Researcher: A leucine lies at the middle of this site, on the N-terminal helix of our target, a 4Fe-4S domain-containing protein.

The target sequence is MDIMEIVAGLMELSARTAPKASGQDYVESKILTGDILDQLADEMAKFGQEVKKVNFDRDGNNVRNSDAVLLLSLKEPRDAGLNCGACGYEDCASYRSAGKKEGPEFKGPICAWRLLDLGIALGSAVKTASILNADNRIMYRVGVVARKMGLIEGDIVVGIPISATGKSIYFDRKN

The starting minibinder is GRDKEFDRLFKKLMENGNVQQLHFIAIIAAQRYFRYKNSPDDSEENKERIEQYRDQAIEAVEKALKKYRQQQQ

Modelled complex:
């Protein structure tokens, strides 16, 4: 197992163990390594051209040059039952009755507290990467295309590419 | 020293640690790996430490993931 795969595993554990509202966990995770990173990068560039949105190719190049990508998703997240209205519905019953719709990139609506759960999980993951001095970046565009490719199930997906800071072929990888 | 303290704690947590404790010690082993790897020290002793900490980080993260999956079943 490569050291960057281990960093990704530690990030995944941080995300999985992060607190979730009402103790209900809709966060899913997956680690990508190897040839799939090139495929994801290619699909990101293709998607950006097709939908005429900027920076999918830039972010795809970041993926191509990364050692691993951690994907986090919310899979079929249910409302927290608080009737708070943050999602724009009068109450959680109205939210559930409206049903979810596939949007251009993600499926919604999503309860605000579940989005906060995802944010806390993402934050926990990148904090672990920072403690280990791994270069990382939270990238929504990675998630859009990874979801479209079916690499992970979820209503919303976000990706975190990681790479070794200061690691290069000329310092450590002699044959 | 601190290397002896780490080795003692690592052994203890690999035997009896929960997921969070294994996660913690795996992170510390990984930090030690990067510290020694980025050192200009070219000695065989330092190279052995680099390999030790890499192996410890691998072992601990694999055990933590296995234990976590068991708790989810």
């Amino acid at each position: 197992m490569d050291i960057m795969e281990i960093v990704a595993g530690l990030m995944e554990l941080s995300a999985r163990t992060a607190p979730k509202a009402s103790g209900q966990d809709y966060v899913e995770s997956k680690i990508l390594t190897g040839d799939i990173l090139d495929q994801l990068a290619d699909e990101m560039a293709k998607f950006g051209q097709e939908v005429k949105k900027v920076n999918f190719d830039r972010d795809g190049n970041n993926v191509r040059n990364s050692d691993a990508v951690l994907l986090l998703s919310l899979k079929e997240p249910r409302d927290a039952g608080l009737n708070c209205g943050a999602c724009g519905y009068e109450d959680c019953a109205s939210y559930r009755s409206a049903g979810k719709k596939e949007g251009p990139e993600f499926k919604g609506p999503i309860c605000a507290w579940r989005l906060l759960d995802l944010g806390i999980a993402l934050g926990s993951a990148v904090k672990t990467a920072s403690i280990l001095n791994a270069d990382n970046r939270i990238m929504y565009r990675v998630g859009v295309v990874a979801r479209k490719m079916g690499l992970i199930e979820g209503d919303i997906v976000v990706g975190i590419p990681i790479s070794a800071t200061g690691k290069s072929i000329y310092f450590d990888r002699k044959n | 020293g601190r290397d002896k303290e780490f080795d003692r704690l690592f052994k203890k947590l690999m035997e009896n640690g929960n997921v969070q404790q294994l996660h913690f010690i795996a992170i510390i082993a990984a930090q030690r790996y990067f510290r020694y790897k980025n050192s200009p020290d070219d000695s065989e002793e330092n190279k052995e430490r680099i390999e030790q900490y890499r192996d410890q980080a691998i072992e601990a993260v694999e055990k933590a993931l296995k234990k976590y999956r068991q708790q989810q079943q």

How should I read the results of editing the binder?

Modeller: Every structure and every effect on binding here comes from computation, not measurement. Each mutant is compared with the reference, the best design so far.

Researcher: What does Tyr68 to Trp do in the binder's third helix?

Modeller: Predicted affinity is about unchanged. Neither the start nor this mutant docks in a dependable position, so I cannot assign either ring a partner.

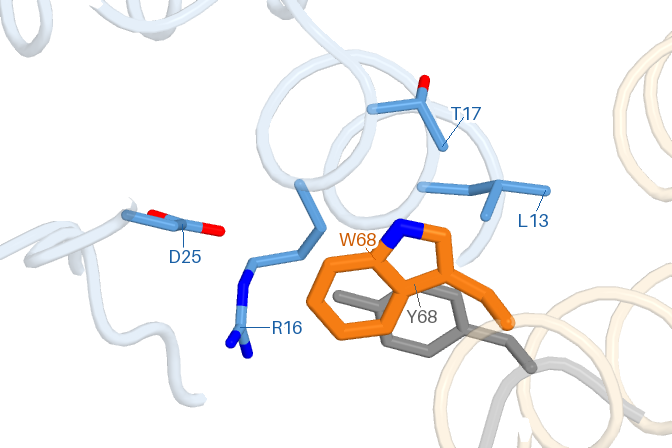
Tyr68 to Trp is shown with the old side chain gray, the new one orange, and target Leu13, Arg16 and Thr17 blue. Dashes in these pictures mark polar contacts in a single prediction; the description keeps to bonds found in a majority of the models.

Researcher: And His23 to Leu, in the second helix?

Modeller: That gives a predicted loss. A polar ring becomes a hydrocarbon, but with the docking uncertain, no contact explains the result.

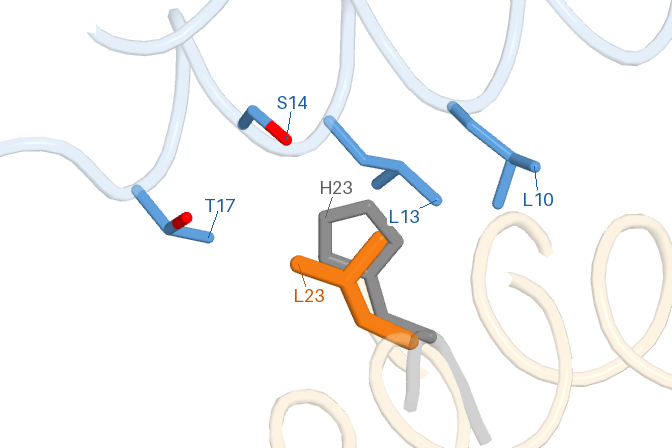
His23 to Leu appears with target Leu10, Leu13, Ser14 and Thr17.

Researcher: Lys37 to Met, further along that helix?

Modeller: Predicted affinity holds steady. Removing the positive charge leaves the binder's placement unresolved.

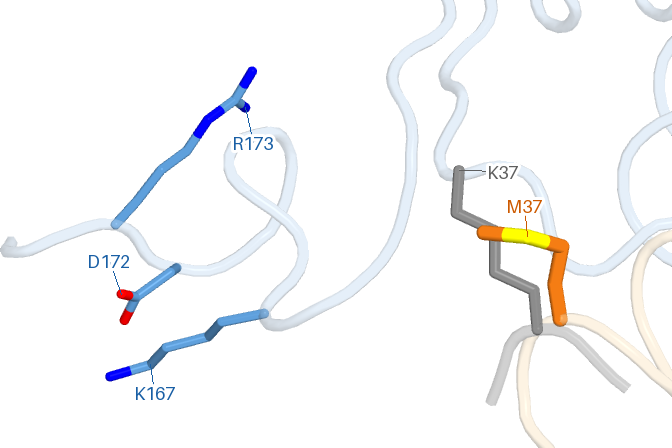
Lys37 to Met appears with target Lys167, Asp172 and Arg173.

Researcher: What about nearby Phe34 to Glu?

Modeller: There is little predicted change. With either the aromatic ring or the acid, the complex is too uncertain to interpret.

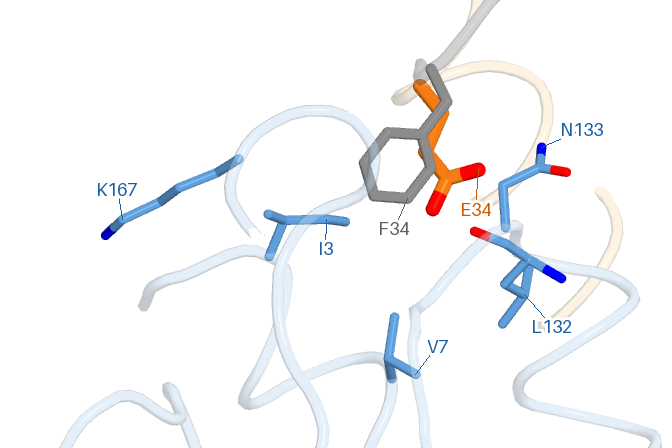
Phe34 to Glu is drawn with target Ile3, Val7 and Leu132.

Researcher: And Gln31 to Pro, a turn earlier?

Modeller: Predicted affinity falls, so the start remains the reference. There are no trustworthy contacts to compare, though proline lacks a backbone hydrogen bond donor and may disturb the helix.

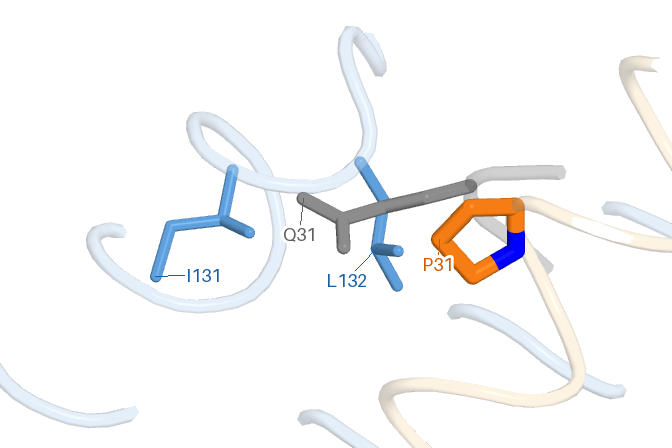
Gln31 to Pro is shown with target Ile131 and Leu132.

Researcher: What happens with Ile58 to Ala, in the third helix?

Modeller: Predicted affinity rises sharply, and this becomes the reference. The binder now takes a well-defined position, with its Ala58 against target Met1 and Ile6. Plausibly, branched isoleucine holds the helices apart, whereas a methyl group lets them meet.

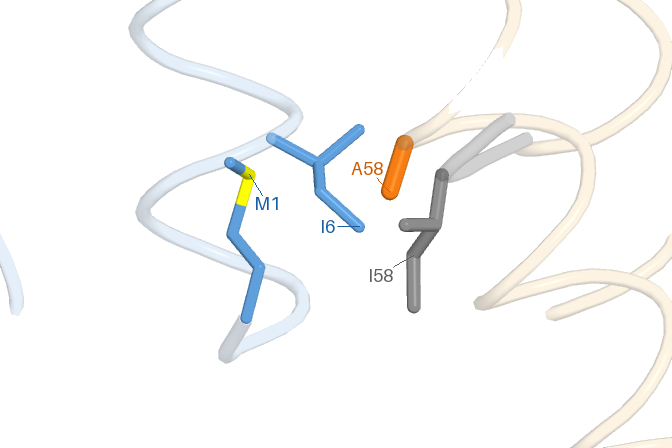
Ile58 to Ala appears beside target Met1 and Ile6.

Researcher: How about His23 to Ile, with Leu65 to Arg and Gln70 to Glu in the third helix?

Modeller: Together they bring a predicted gain, and all are carried forward. Binder His23 hydrogen bonds to the target's Leu10 backbone and touches its Leu13 and Ser14; Ile23 keeps only Leu13. Binder Arg65 preserves leucine's contact with target Leu13 and adds a salt bridge to Glu12, as suits a long chain with a charged tip. Position 70 has no lasting partner either way.

Elsewhere, binder Gln20 gains a hydrogen bond to target Thr17, while binder Ala26 and Ala57 meet target Leu10 and Ile6, respectively. The salt bridge may help, but its share is not isolated.

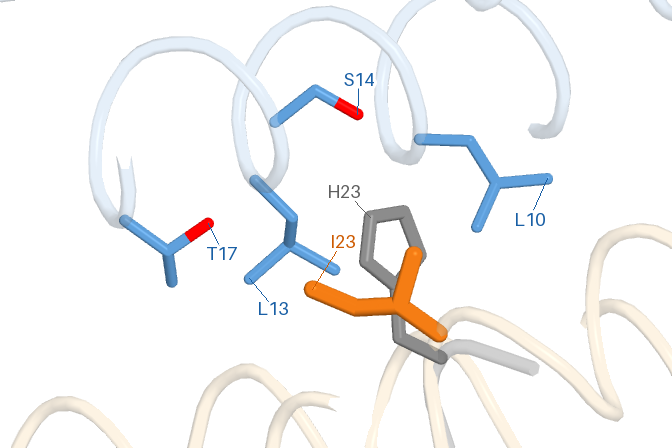
His23 to Ile is drawn with target Leu10, Leu13, Ser14 and Thr17.

Researcher: What does the reversal, Glu70 to Gln, do alone?

Modeller: Predicted affinity stays level, and Glu70 remains. Neither side chain engages the target, suggesting that the preceding gain comes from one or both of the other edits.

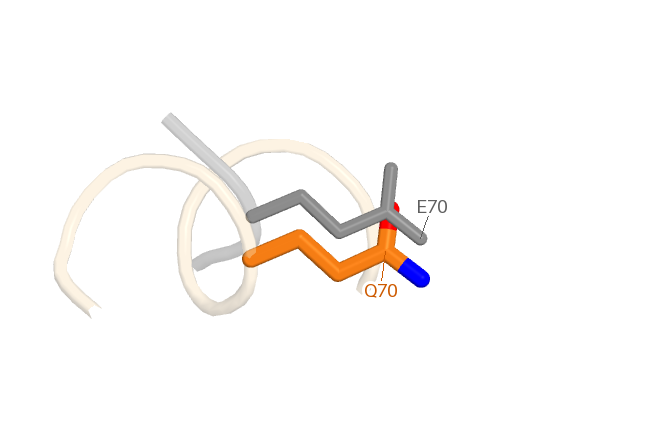
Glu70 to Gln is shown with no target residue close enough to draw.

Researcher: And Phe24 to Asp, in the second helix?

Modeller: Predicted affinity rises, making this the reference. Neither residue holds a contact with the target, and binder Gln20 loses its hydrogen bond to target Thr17, so the contacts do not explain the gain. Aspartate may simply suit solvent exposure better.

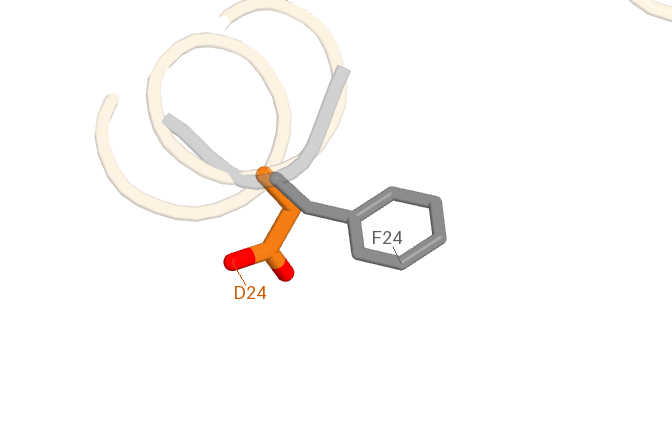
Phe24 to Asp appears with no target residue near enough to include.

Researcher: What about Gln20 to Glu, Ile27 to Leu and Tyr33 to Ala, all in that helix?

Modeller: The predicted loss is large. Binder Glu20 gives up a faint contact with target Thr17. Position 27 shifts from target Leu10 and Thr128 to Ile131 and Leu132. Where binder Tyr33 rests on target Ile3, alanine only grazes Ile3 and Tyr170.

Binder Phe34 and Val61 gain contacts, but Ala26 and Ala30 part from target Leu10 and Leu132. Poorer hydrophobic coverage is a reasonable inference, though no single edit can be blamed.

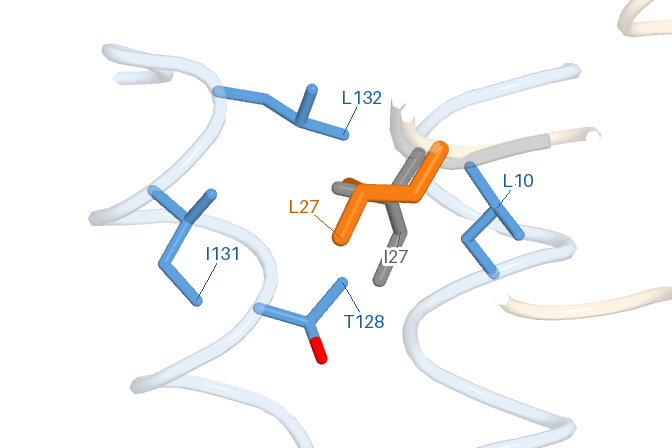
Ile27 to Leu is shown with target Leu10, Thr128, Ile131 and Leu132.

Researcher: Ala26 to Gly, in the same helix?

Modeller: This is a predicted gain, and the new reference. Glycine only brushes target Leu10, which alanine sits against. However, binder Ile23, Gln31 and Val61 now reach target Thr17, Leu132 and Gly9, respectively. Glycine usually costs helix stability, but removing the methyl may let the surrounding surfaces settle closer.

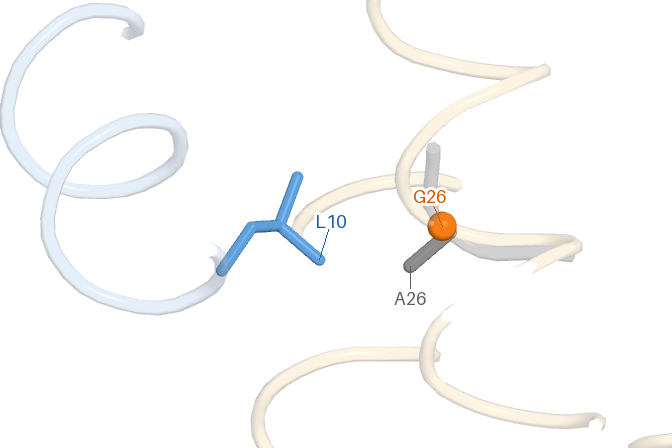
Ala26 to Gly appears beside target Leu10.

Researcher: How does Tyr33 to His fare?

Modeller: Predicted affinity hardly moves, so tyrosine stays. Both rings lie against target Ile3, which apparently accepts either.

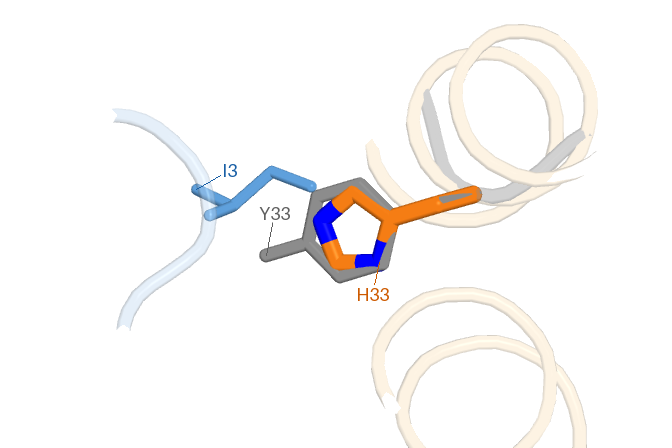
Tyr33 to His is drawn beside target Ile3.

Researcher: And Arg54 to His, in the third helix?

Modeller: No clear predicted change follows, and the reference stands. Arginine skims target Met1 and Ile6. Histidine hydrogen bonds to the target's Met1 backbone and meets its Ile3 and Ile6, while binder Val61 also reaches Met1. Added contacts need not raise predicted affinity.

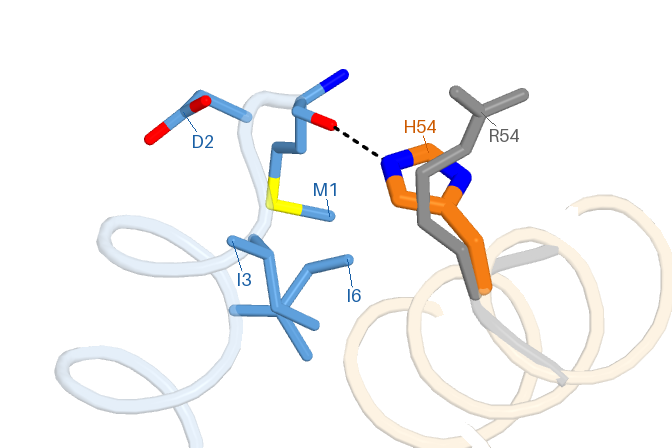
Arg54 to His appears with target Met1, Asp2, Ile3 and Ile6.

Researcher: What of Ile27 to Pro, Gln31 to Arg and, in the third helix, Val61 to Ile?

Modeller: Predicted affinity falls steeply. Binder Pro27 keeps target Leu10 but loses Thr128 and Leu132. Position 31 trades packing against target Leu132 for a hydrogen bond to the Ile131 backbone. Position 61 spreads beyond target Gly9 and Leu10 to Ile6 and Leu13.

Meanwhile, binder Ile23 and Arg65 lose target Leu13, and binder Tyr68 stops resting on target Arg16. Helix distortion by proline or crowding by isoleucine could contribute, but their effects cannot be separated.

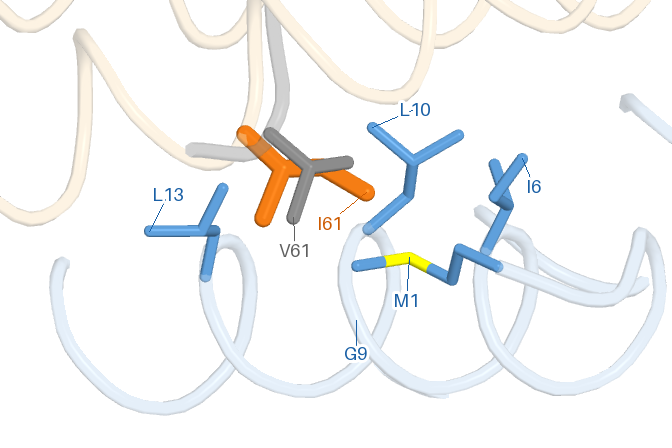
Val61 to Ile is shown with target Ile6, Gly9, Leu10 and Leu13.

Researcher: And Ala30 to Ile in the second helix, with Tyr33 to His and Arg54 to Tyr?

Modeller: The combination gives a predicted loss. Binder Ala30 touches target Leu132, and isoleucine adds Ile3, Ile6, Val7 and Leu10. Binder His33 keeps target Ile3, and binder Tyr54 makes the same contacts as histidine there.

Yet binder Ile23, Ile27 and Gln31 lose target Thr17, Leu10 and Leu132, respectively. Bulk at position 30 may wedge the surfaces apart, although no mutant isolates it.

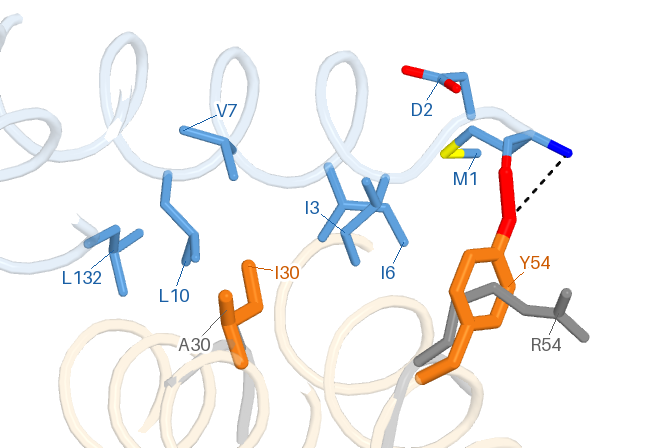
Ala30 to Ile and Arg54 to Tyr appear with target Met1, Ile3, Ile6, Val7, Leu10 and Leu132.

Researcher: Val19 to Leu, early in the second helix?

Modeller: Predicted affinity is much the same, so valine stays. Leucine firms up a marginal contact with target Thr17, and binder Gln31 reaches target Ile131. Binder Tyr68 loses target Thr17 and exchanges its hydrogen bond to the Arg16 backbone for another to that residue. These shifts may cancel.

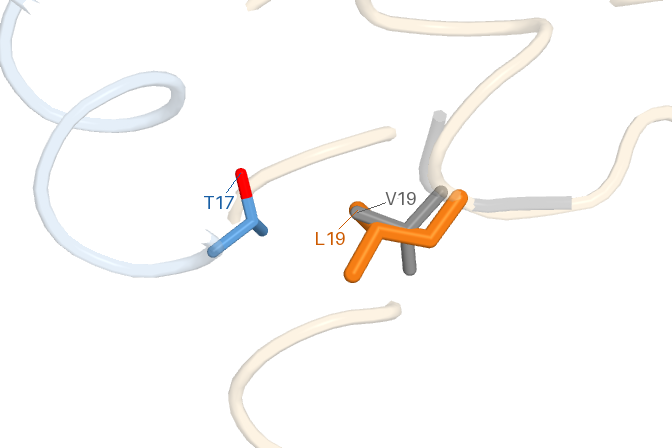
Val19 to Leu is drawn beside target Thr17.

Researcher: What does Ile27 to Tyr do?

Modeller: Predicted affinity falls. Tyrosine retains target Leu10 and Thr128 and hydrogen bonds to Ser14 and Thr128, but lets go of Leu132. Binder Gln31 also loses target Leu132, and binder Ile23 loses target Thr17. The polar bonds seem not to repay the lost packing.

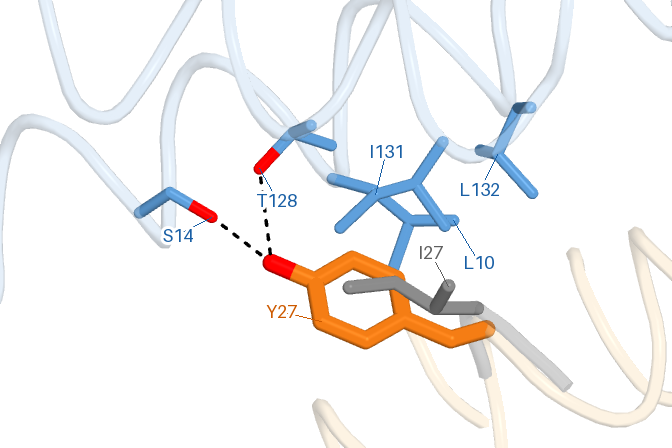
Ile27 to Tyr appears with target Leu10, Ser14, Thr128 and Leu132.

Researcher: How about Gly26 to Ile, Tyr33 to Lys and Val61 to Leu?

Modeller: They produce a large predicted loss. In the reference, these positions respectively graze target Leu10, cover Ile3, and meet Gly9 and Leu10. The mutant has no reliable docking at all. Extra bulk at 26 and 61 may obstruct approach, or lysine may suit target Ile3 poorly.

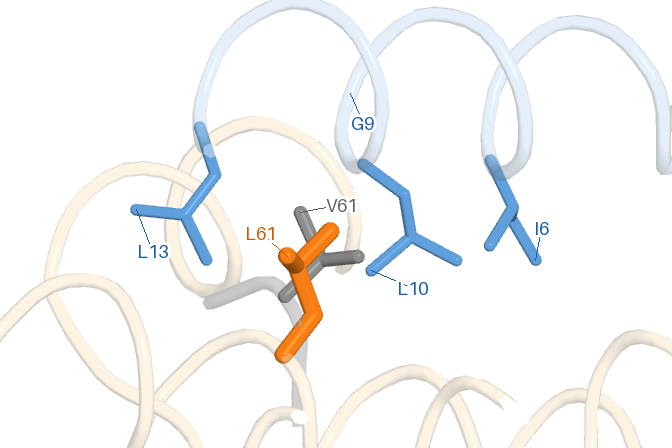
Val61 to Leu is shown with target Ile6, Gly9, Leu10 and Leu13.

Researcher: Which design is best overall?

Modeller: The one carrying His23 to Ile, Phe24 to Asp, Ala26 to Gly, Ile58 to Ala, Leu65 to Arg and Gln70 to Glu. It has a confidently modelled interface and a large predicted gain over the start.

Its sequence is GRDKEFDRLFKKLMENGNVQQLIDIGIIAAQRYFRYKNSPDDSEENKERIEQYRDQAAEAVEKARKKYREQQQ

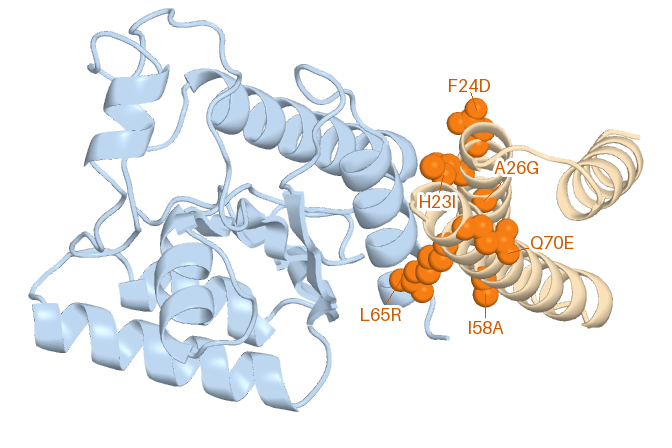
The whole final complex shows the target in pale blue and the binder in pale orange, with side chains that differ from the start as orange spheres.

Researcher: So what does this target want from a binder?

Modeller: The predictions favor two helices fitted closely against a mostly hydrophobic surface. On the binder's second helix, Ile23 covers target Leu13 and Thr17, and aliphatic Ile27 spans target Leu10, Thr128 and Leu132. Binder Ala30 and Gln31 also meet Leu132, while rings at 33 and 34 cover the patch formed by target Ile3 and Val7.

On the third helix, the binder's compact Ala58, Val61 and Ala64 follow target Ile6, Gly9, Leu10 and Leu13, and its Glu62 lies against target Met1. Binder Arg65 pairs with target Glu12, and binder Tyr68 rests on target Arg16 and Thr17, hydrogen bonding to the Arg16 backbone.

The clearest predicted preferences are small residues at 58 and 26, with aspartate over phenylalanine at 24, outside the contacts. The predictions disfavor tyrosine at 27 and proline in the second helix. Less certainly, since those edits come in combinations, they argue against extra bulk at 30 and 61 or losing the ring at 33.